# Changes to a nanobody against a cytochrome C biogenesis protein

The surface that the nanobody covered on its target, a cytochrome C biogenesis protein, was formed mainly by two helices and the loops beside them. It offered a mixture of nonpolar side chains, charged groups and exposed backbone. All structures and binding outcomes described here were computed predictions, not measurements.

Target sequence: MAKNTLPSDSEKFAVVFTTYSDDAMGKLLIHTLLEEKWAACIQVYPVQSFYNWQGEIQSDDEKLVLIKTRRALFDGLCARILSLHSYEVPEIVMLPVMDGAADYLEWIKTNCRQA

Starting nanobody sequence: QVQLQESGGGLVQAGGSLRLSCVASGRGIILRQWVWFRQAPGKERKFVAAIVGEYITYAESVKGRFTISRDNAKNTVHLQMNSLKPEDTAVYYCHSFIEEVLQQYWGKGTQVTVSS

Backbone model:
């Protein structure tokens, strides 16, 4: 099966999720990611997290962070988040953007660093 | 290889002050990120203060009492801790990141104990 000609990773897009609970750390993270152009846009939602820990269901108030970026930047973005995050094992998950409005995708491309 | 070494911890009474220092050695790269974290026994590590480029920020619990500063010539960061409270008792860790190699570096920590 011949490979299709697809855009390189530098021409693909992603939404990266992470969470935080400390507002100062969160502001540092957001400022740094935007200033260094790891992300074009960052949206923040208050959430209540539920999870199992040591045999019991726990809950925490956190912020869910949605990071709009280029897919090719994920490895560097992940390392940058880890370098600023207070959690030892923070949630960092990438979802691919399969499609989007052309002008919006171009805006992401022009507002992110090169890989 | 970059190595970070904290100093200046100790025992102090509530209301007192301490000045922590962290010196980077090894490579010739000037560090542009400095973060202080702290961790009390049995608790998660907490953010304290950071300098990233020219951006400085503090955890709400220490704002107005702690001041972070750096000396690029000596590859050193300081944390001036005033008006200390028993709640500030923790091991304080110095942390940095080098973008060129995408690597984090941690000090071994220095103990700060604030007695009432």

Residues are numbered sequentially along each chain, not by an antibody scheme. Every change was made in the binder, and each candidate was compared with its parent, the best design up to that point.

## Glu99→Tyr

Binder Glu99, in CDR3, formed a salt bridge with target Arg113, rested against Trp38 and lay near the like charge of Glu36. Flagging Glu99→Tyr: predicted to bind far more loosely than the parent, which was kept. The candidate could not be placed reliably on the target, so its contacts were unknown. Losing the salt bridge may have contributed.

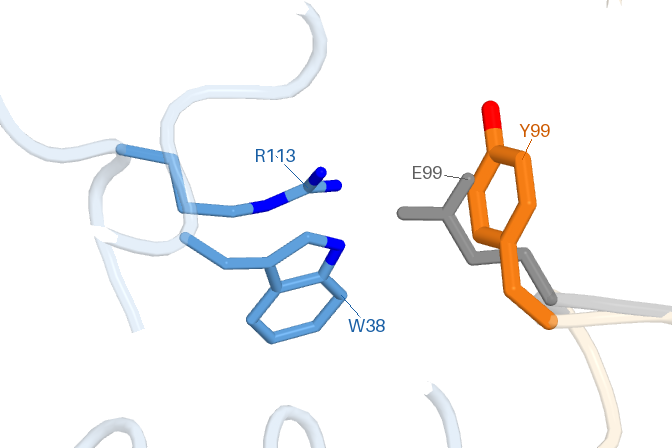
Glu99→Tyr laid onto the parent's pose, with the old side chain gray, the new one orange, and target Trp38 and Arg113 blue. Each close-up shows one of several predicted models, with close polar atoms joined by dashes; the text counts only contacts that most of the models share.

## Tyr55→Leu/Glu99→Arg

Binder Tyr55, in CDR2, lay against target Leu28 and His31, while binder Glu99 paired with target Arg113. What happened to predicted binding with both changes was that it went down, and neither was kept.

The leucine reached only target His31. The arginine formed a salt bridge with target Glu36 but faced the positive Arg113, and the binder's framework Arg45 lost its hydrogen bond to the backbone of target Ser86. Reduced packing, charge repulsion or both could have outweighed the new pairing.

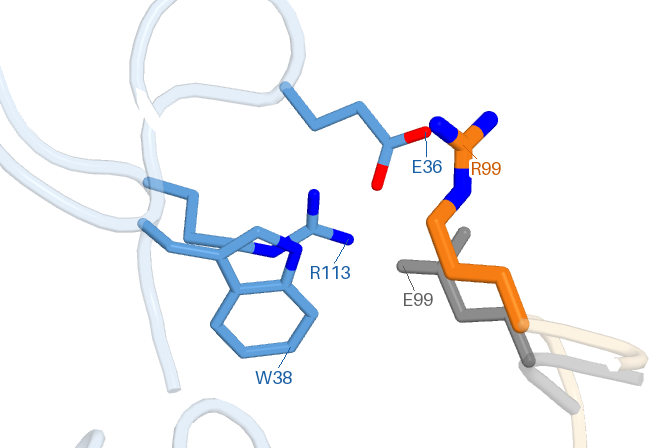
Glu99→Arg with target Glu36, Trp38 and Arg113.

## Leu102→Ala

Binder Leu102, in CDR3, covered target Gly76 and Ala79. Leu102→Ala in the binder weakened modelled binding, and the parent stayed. Alanine made no lasting contact, and the hydrogen bond from binder Arg45 to target Ser86 disappeared. Small residues leave room on a helix surface, and leucine probably had the reach to fill it.

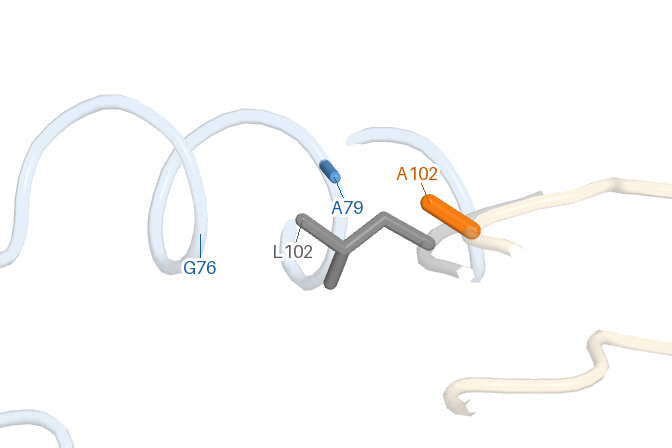
Leu102→Ala with target Gly76 and Ala79.

## Ala50→His/Phe97→Asn

Binder Ala50, in CDR2, touched target Leu28, and binder Phe97, in CDR3, lay across target Ala79, Arg80 and Ser83. When Ala50→His/Phe97→Asn was introduced, predicted binding declined sharply, and the pair was dropped. No dependable complex emerged. Histidine may have crowded a small space, or asparagine may have left the helix uncovered.

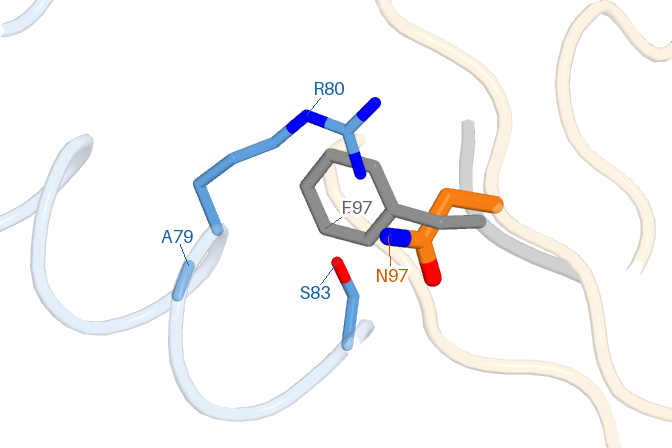
Phe97→Asn laid onto the parent's pose, with target Ala79, Arg80 and Ser83.

## Gln33→Asp/Thr57→Asn

Binder Gln33, in CDR1, hydrogen-bonded to target Arg80 and the backbone of Ser83. Binder Thr57, in CDR2, touched target Leu28. Entry for Gln33→Asp/Thr57→Asn: a predicted improvement, carried forward as the new parent.

The aspartate formed a salt bridge with target Arg80 despite the nearby negative charge of Glu36, and the asparagine hydrogen-bonded to the backbone of target Ala24. Giving the arginine a charged partner was a plausible benefit, although the two changes were not separated.

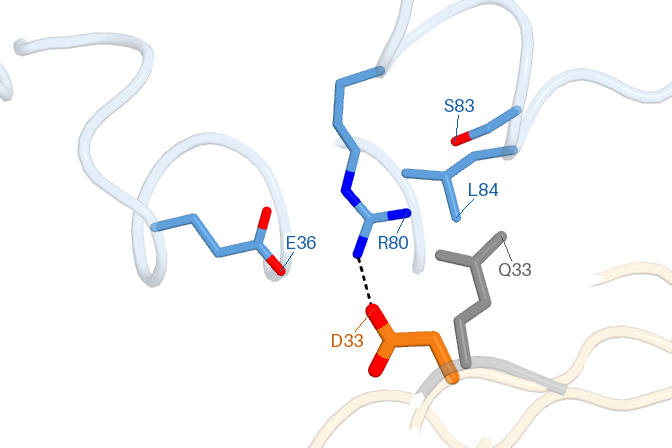
Gln33→Asp with target Glu36, Arg80, Ser83 and Leu84.

## Tyr55→His/Gln104→Leu

Binder Tyr55 covered target Leu28 and His31, and binder Gln104, in CDR3, touched target Ser83. Flagging this pair: computed to be probably looser than the parent, and set aside.

The histidine left the tyrosine's partners and hydrogen-bonded to target Glu35, while the leucine met target Leu82 and Ser83. Target Leu28 also lost binder Ala50 but gained binder Asn57. The new contacts may not have repaid the lost aromatic packing.

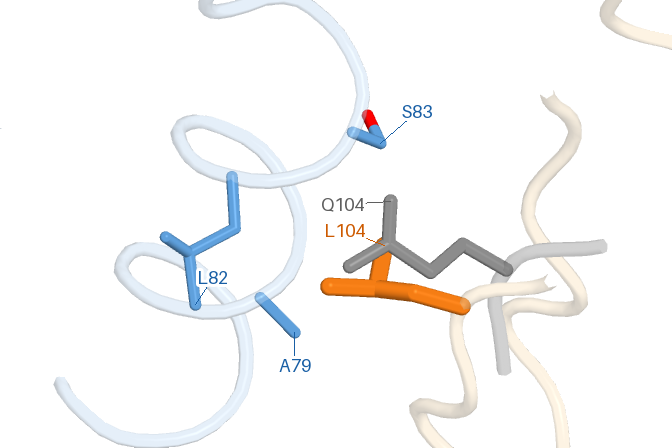
Gln104→Leu with target Ala79, Leu82 and Ser83.

## Tyr55→Glu/Phe97→Pro

Binder Tyr55 met one target helix at Leu28 and His31, and binder Phe97 met the other at Ala79, Arg80 and Ser83. With both replaced, predicted binding went down steeply, and the parent was retained. The binding arrangement was uncertain. Removing two aromatic rings probably cost packing, and proline may also have distorted the CDR3 backbone.

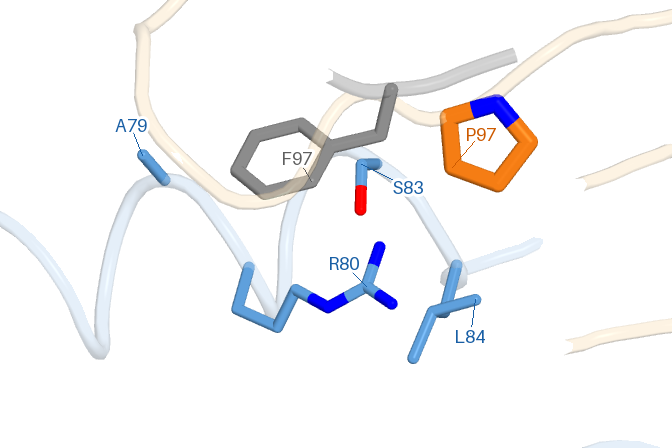
Phe97→Pro with target Ala79, Arg80, Ser83 and Leu84.

## Tyr58→Met/Phe97→Gln

Binder Tyr58, in CDR2, only grazed target Ala24, whereas binder Phe97 spanned target Ala79, Arg80 and Ser83. Tyr58→Met/Phe97→Gln greatly weakened expected binding and was not kept. No trustworthy placement was found. Flexible, polar glutamine seemed a poor substitute for a flat ring, but the tyrosine might also have supported the nanobody's own structure.

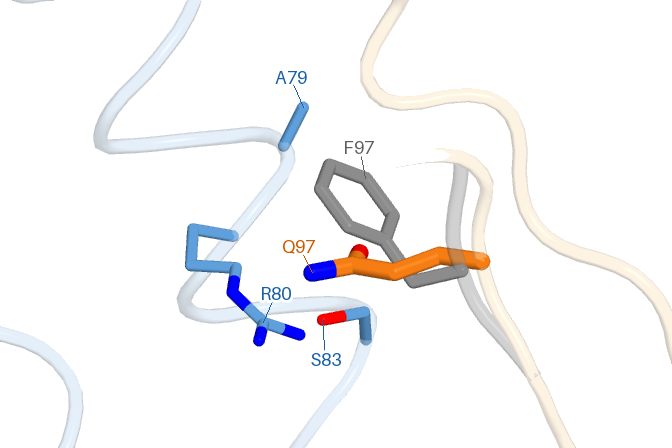
Phe97→Gln laid onto the parent's pose, with target Ala79, Arg80 and Ser83.

## Asp33→Tyr

Binder Asp33 paired with target Arg80, close to Glu36. When Asp33→Tyr was introduced into the parent, computed binding declined severely, so aspartate stayed. The complex was too uncertain for contacts to be read. A bulky, neutral ring could not reproduce the salt bridge and may have fitted poorly among these charges.

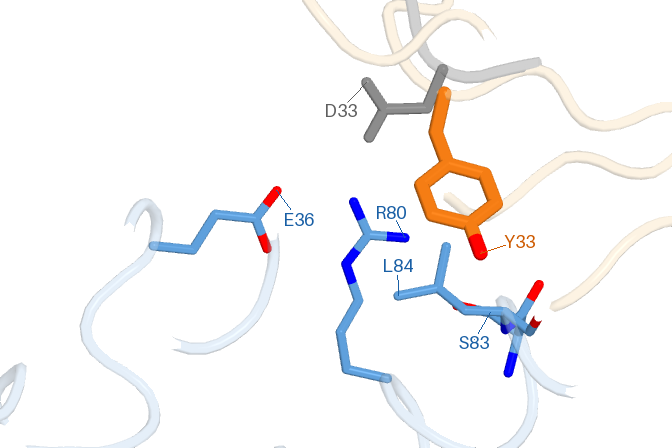
Asp33→Tyr laid onto the parent's pose, with target Glu36, Arg80, Ser83 and Leu84.

## Val52→Ile/Asn57→Glu

In CDR2, binder Val52 rested on target Leu28 and Thr32, and binder Asn57 hydrogen-bonded to the backbone of target Ala24. Entry for Val52→Ile/Asn57→Glu: an improvement in predicted binding, adopted as the parent.

The isoleucine lightly brushed target Leu28, Thr32, Glu36, Arg80 and Leu84. The glutamate lay along target Ala24, Lys27 and Leu28. Its length, and its negative charge near the lysine, may have helped, but no salt bridge appeared and neither change could be credited alone.

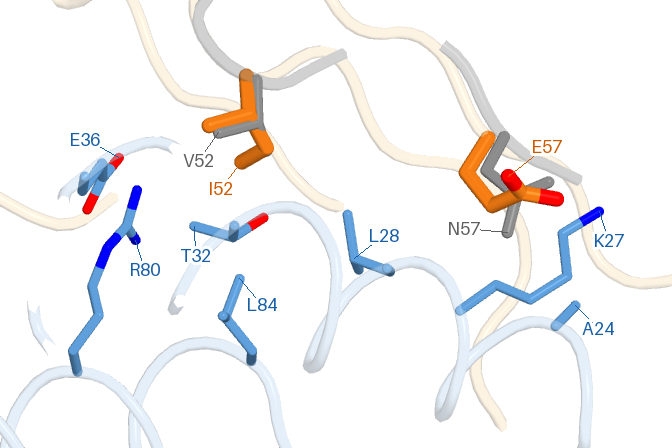
Val52→Ile/Asn57→Glu with target Ala24, Lys27, Leu28, Thr32, Glu36, Arg80 and Leu84.

## Ala59→Gly

Binder Ala59, in CDR2, made only glancing contact with target Ala24. Flagging Ala59→Gly: probably indistinguishable from the parent in predicted binding, so alanine remained. Glycine kept the same faint contact, suggesting that the methyl group contributed little.

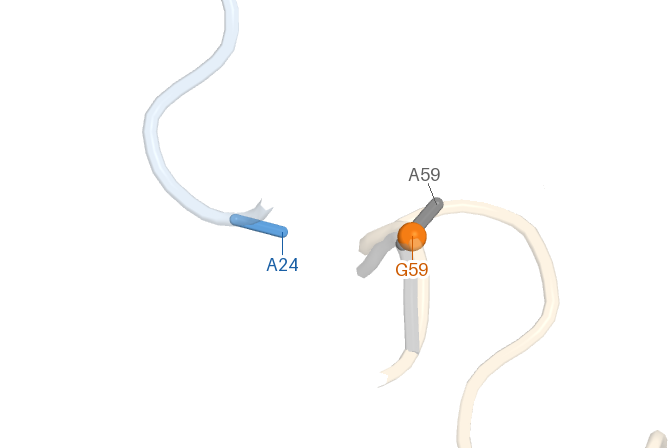
Ala59→Gly with target Ala24.

## Ala50→Ser/Phe97→Met

Binder Ala50 sat against target Leu28, and binder Phe97 against target Ala79, Arg80 and Ser83. What happened to modelled binding with this pair was that it fell a long way, and the candidate was discarded. Its position on the target was unresolved. Methionine is nonpolar, so ring shape may have mattered, though a serine hydroxyl beside the target leucine could also have been costly.

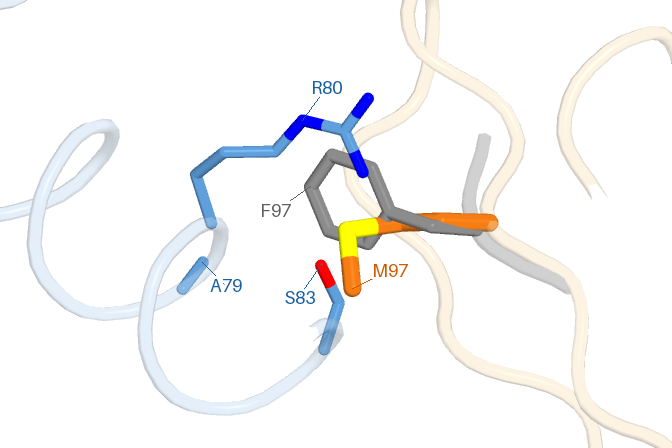
Phe97→Met laid onto the parent's pose, with target Ala79, Arg80 and Ser83.

## Asp33→Gly

Binder Asp33 still held its salt bridge to target Arg80, near Glu36. Asp33→Gly in the binder strongly weakened predicted binding and was rejected.

Glycine had no stable contact with the target. Binder Arg32 gained a salt bridge with target Glu36, but binder Phe97 lost target Ala79 and binder Glu99 lost target Trp38. Because this change added no bulk, it suggested that the link to target Arg80 was valuable in itself, although extra loop flexibility may have contributed.

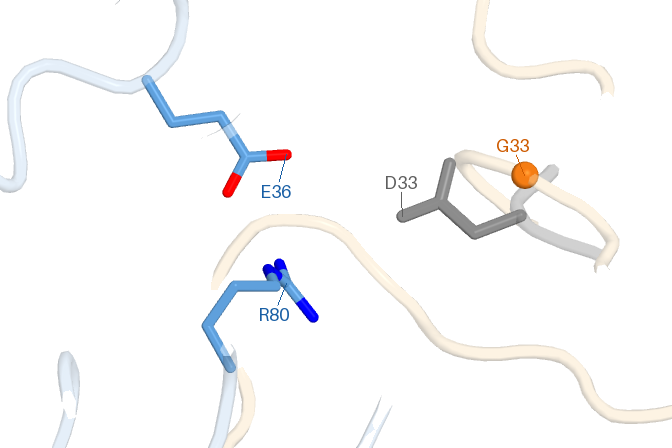
Asp33→Gly with target Glu36 and Arg80.

## Asp33→Glu/Phe97→Tyr

Binder Asp33 and Phe97 both engaged target Arg80, and the ring also covered target Ala79 and Ser83. When Asp33→Glu/Phe97→Tyr was introduced, predicted binding held about steady, and the parent was kept.

Glutamate preserved the salt bridge and tyrosine covered the same residues, although binder Leu102 lost target Gly76. The site appeared to tolerate slightly larger side chains when one remained acidic and the other aromatic.

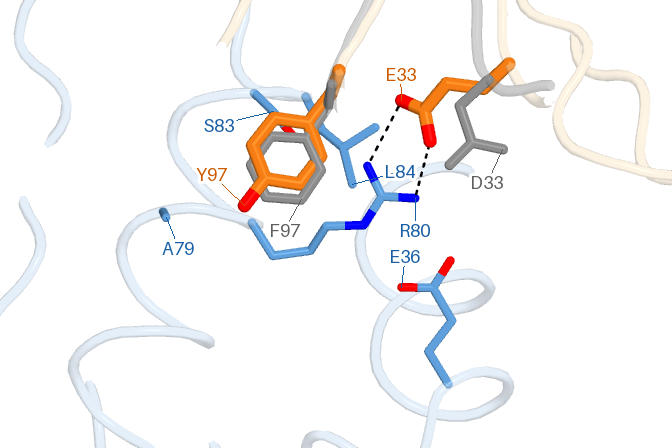
Asp33→Glu/Phe97→Tyr with target Glu36, Ala79, Arg80, Ser83 and Leu84.

## Asp33→Trp/Ala59→Glu

Binder Asp33 paired with target Arg80, while binder Ala59 skimmed target Ala24. Entry for Asp33→Trp/Ala59→Glu: a large predicted regression, not carried forward.

Tryptophan lay on target Thr32 with no salt bridge, and the glutamate approached the like charge of target Asp22. In the framework, binder Phe37 lost target His85 and Ser86, and binder Arg45 lost its backbone hydrogen bond. Both changes could have hurt, perhaps by shifting the nanobody away from that loop.

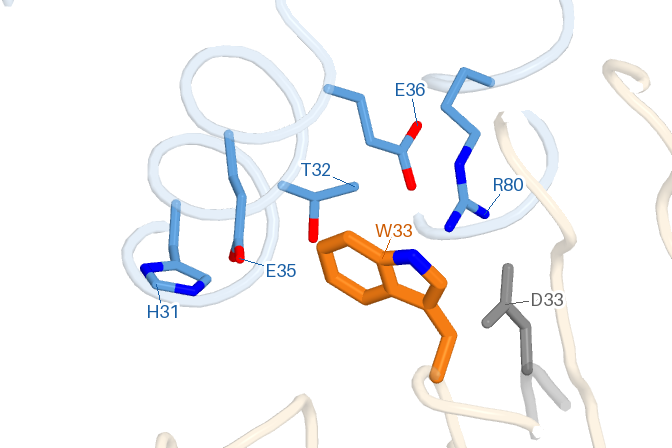
Asp33→Trp with target His31, Thr32, Glu35, Glu36 and Arg80.

## His95→Asn

Binder His95, in CDR3, pressed against target Ser83 and hydrogen-bonded to its backbone. Flagging His95→Asn: modelled as probably tighter, and taken as the new parent.

Asparagine scarcely reached target Ser83, and target Trp38 now touched binder Leu102 in place of Glu99. The contacts did not readily explain the gain, since a hydrogen bond was lost. The smaller side chain may have let CDR3 settle more comfortably.

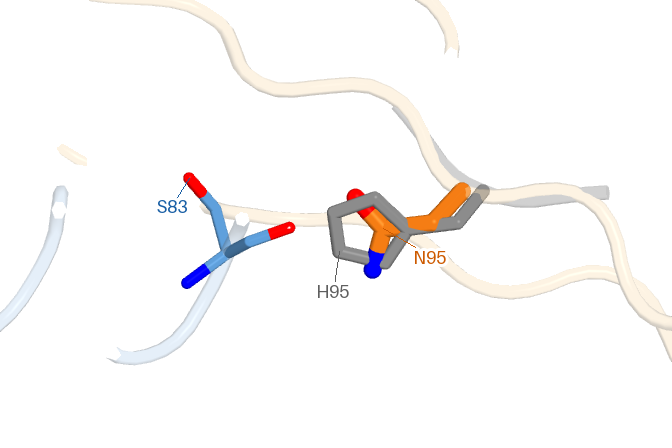
His95→Asn with target Ser83.

## Asp33→Trp/Ile52→Leu

Binder Asp33 bridged to target Arg80, and binder Ile52 made light contacts with both target helices. With Asp33→Trp/Ile52→Leu, computed binding went down sharply, and the parent stood.

Tryptophan hydrogen-bonded to target Glu36, and leucine settled on target Leu28 and Thr32. The salt bridge was gone, as were the links from binder Phe37 and Arg45 to the target's His85–Ser86 loop. Both tryptophan candidates shared these losses, which pointed to that residue without isolating it.

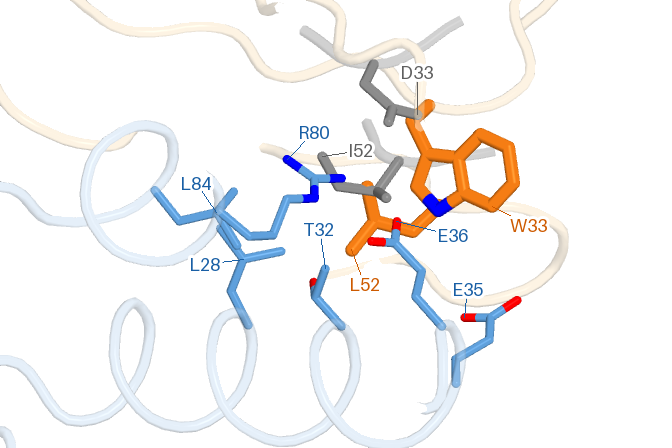
Asp33→Trp/Ile52→Leu with target Leu28, Thr32, Glu35, Glu36, Arg80 and Leu84.

## Tyr55→Leu

Binder Tyr55 spanned target Leu28 and His31. Tyr55→Leu alone weakened predicted binding, so tyrosine was retained. Leucine touched only target Leu28, and a new salt bridge between binder Glu57 and target Lys27 did not make up the difference. Neither leucine nor histidine had covered both of the tyrosine's partners, suggesting that its breadth mattered.

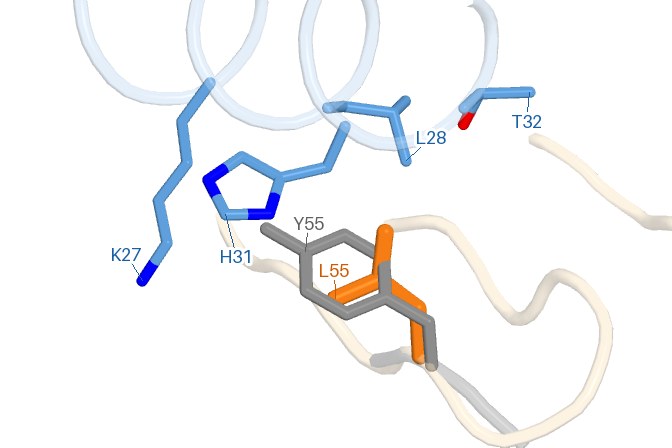
Tyr55→Leu with target Lys27, Leu28, His31 and Thr32.

## Tyr58→Trp/Leu102→Val

Binder Tyr58 just reached target Ala24, and binder Leu102 lay against target Trp38 and Gly76. When Tyr58→Trp/Leu102→Val was introduced, expected binding declined greatly, and the pair was dropped. No reliable arrangement was obtained. Valine may have been too short, as alanine had seemed to be, or tryptophan may have disturbed CDR2.

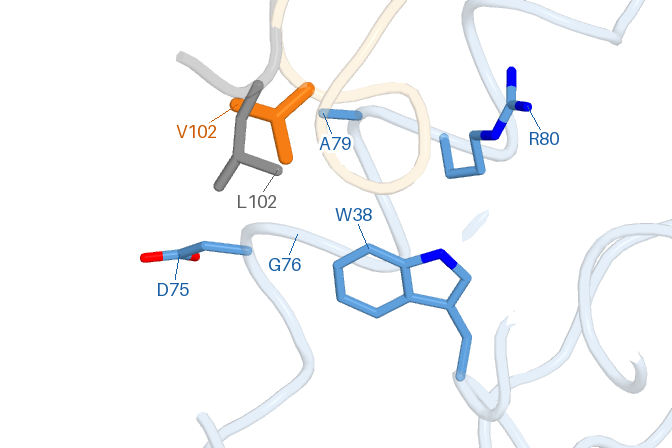
Leu102→Val laid onto the parent's pose, with target Trp38, Asp75, Gly76, Ala79 and Arg80.

## Gln33→Asp/Val52→Ile/Thr57→Glu/His95→Asn

The best design overall carried these four changes, with position 57 reaching glutamate by way of asparagine. It was predicted to bind far better than the starting nanobody, and its interface was modelled with confidence.

Final nanobody sequence: QVQLQESGGGLVQAGGSLRLSCVASGRGIILRDWVWFRQAPGKERKFVAAIIGEYIEYAESVKGRFTISRDNAKNTVHLQMNSLKPEDTAVYYCNSFIEEVLQQYWGKGTQVTVSS

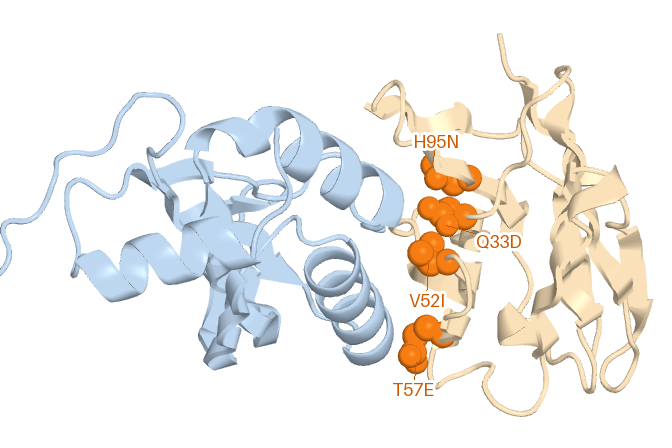
The whole final complex, with the target pale blue, the binder pale orange and the side chains that differ from the start as orange spheres.

## What the target wanted from a binder

The predictions most clearly favored an acidic side chain at binder position 33, facing target Arg80. Aspartate served, and glutamate was tolerated alongside tyrosine at 97. They also favored an aromatic ring at binder position 97 over target Ala79, Arg80 and Ser83, although that position was never changed alone. Single changes supported tyrosine at binder position 55 across target Leu28 and His31, leucine at 102 over target Gly76, and asparagine in preference to histidine at 95.

Binder Ile52 and Glu57 were favored as a pair, and binder Glu99 kept its salt bridge to target Arg113. Binder Ala50 and framework Phe47 met target Leu28, while framework Phe37 and Arg45 held the target loop around Ser86. These framework positions were never varied.

The predictions argued against glycine or large aromatics at binder position 33, tyrosine at 99 and shorter side chains at 55 or 102. Less directly, they disfavored nonaromatic residues at 97. A new salt bridge or hydrogen bond did not rescue candidates that gave up the Arg80 pairing or the tyrosine's packing on the target helix.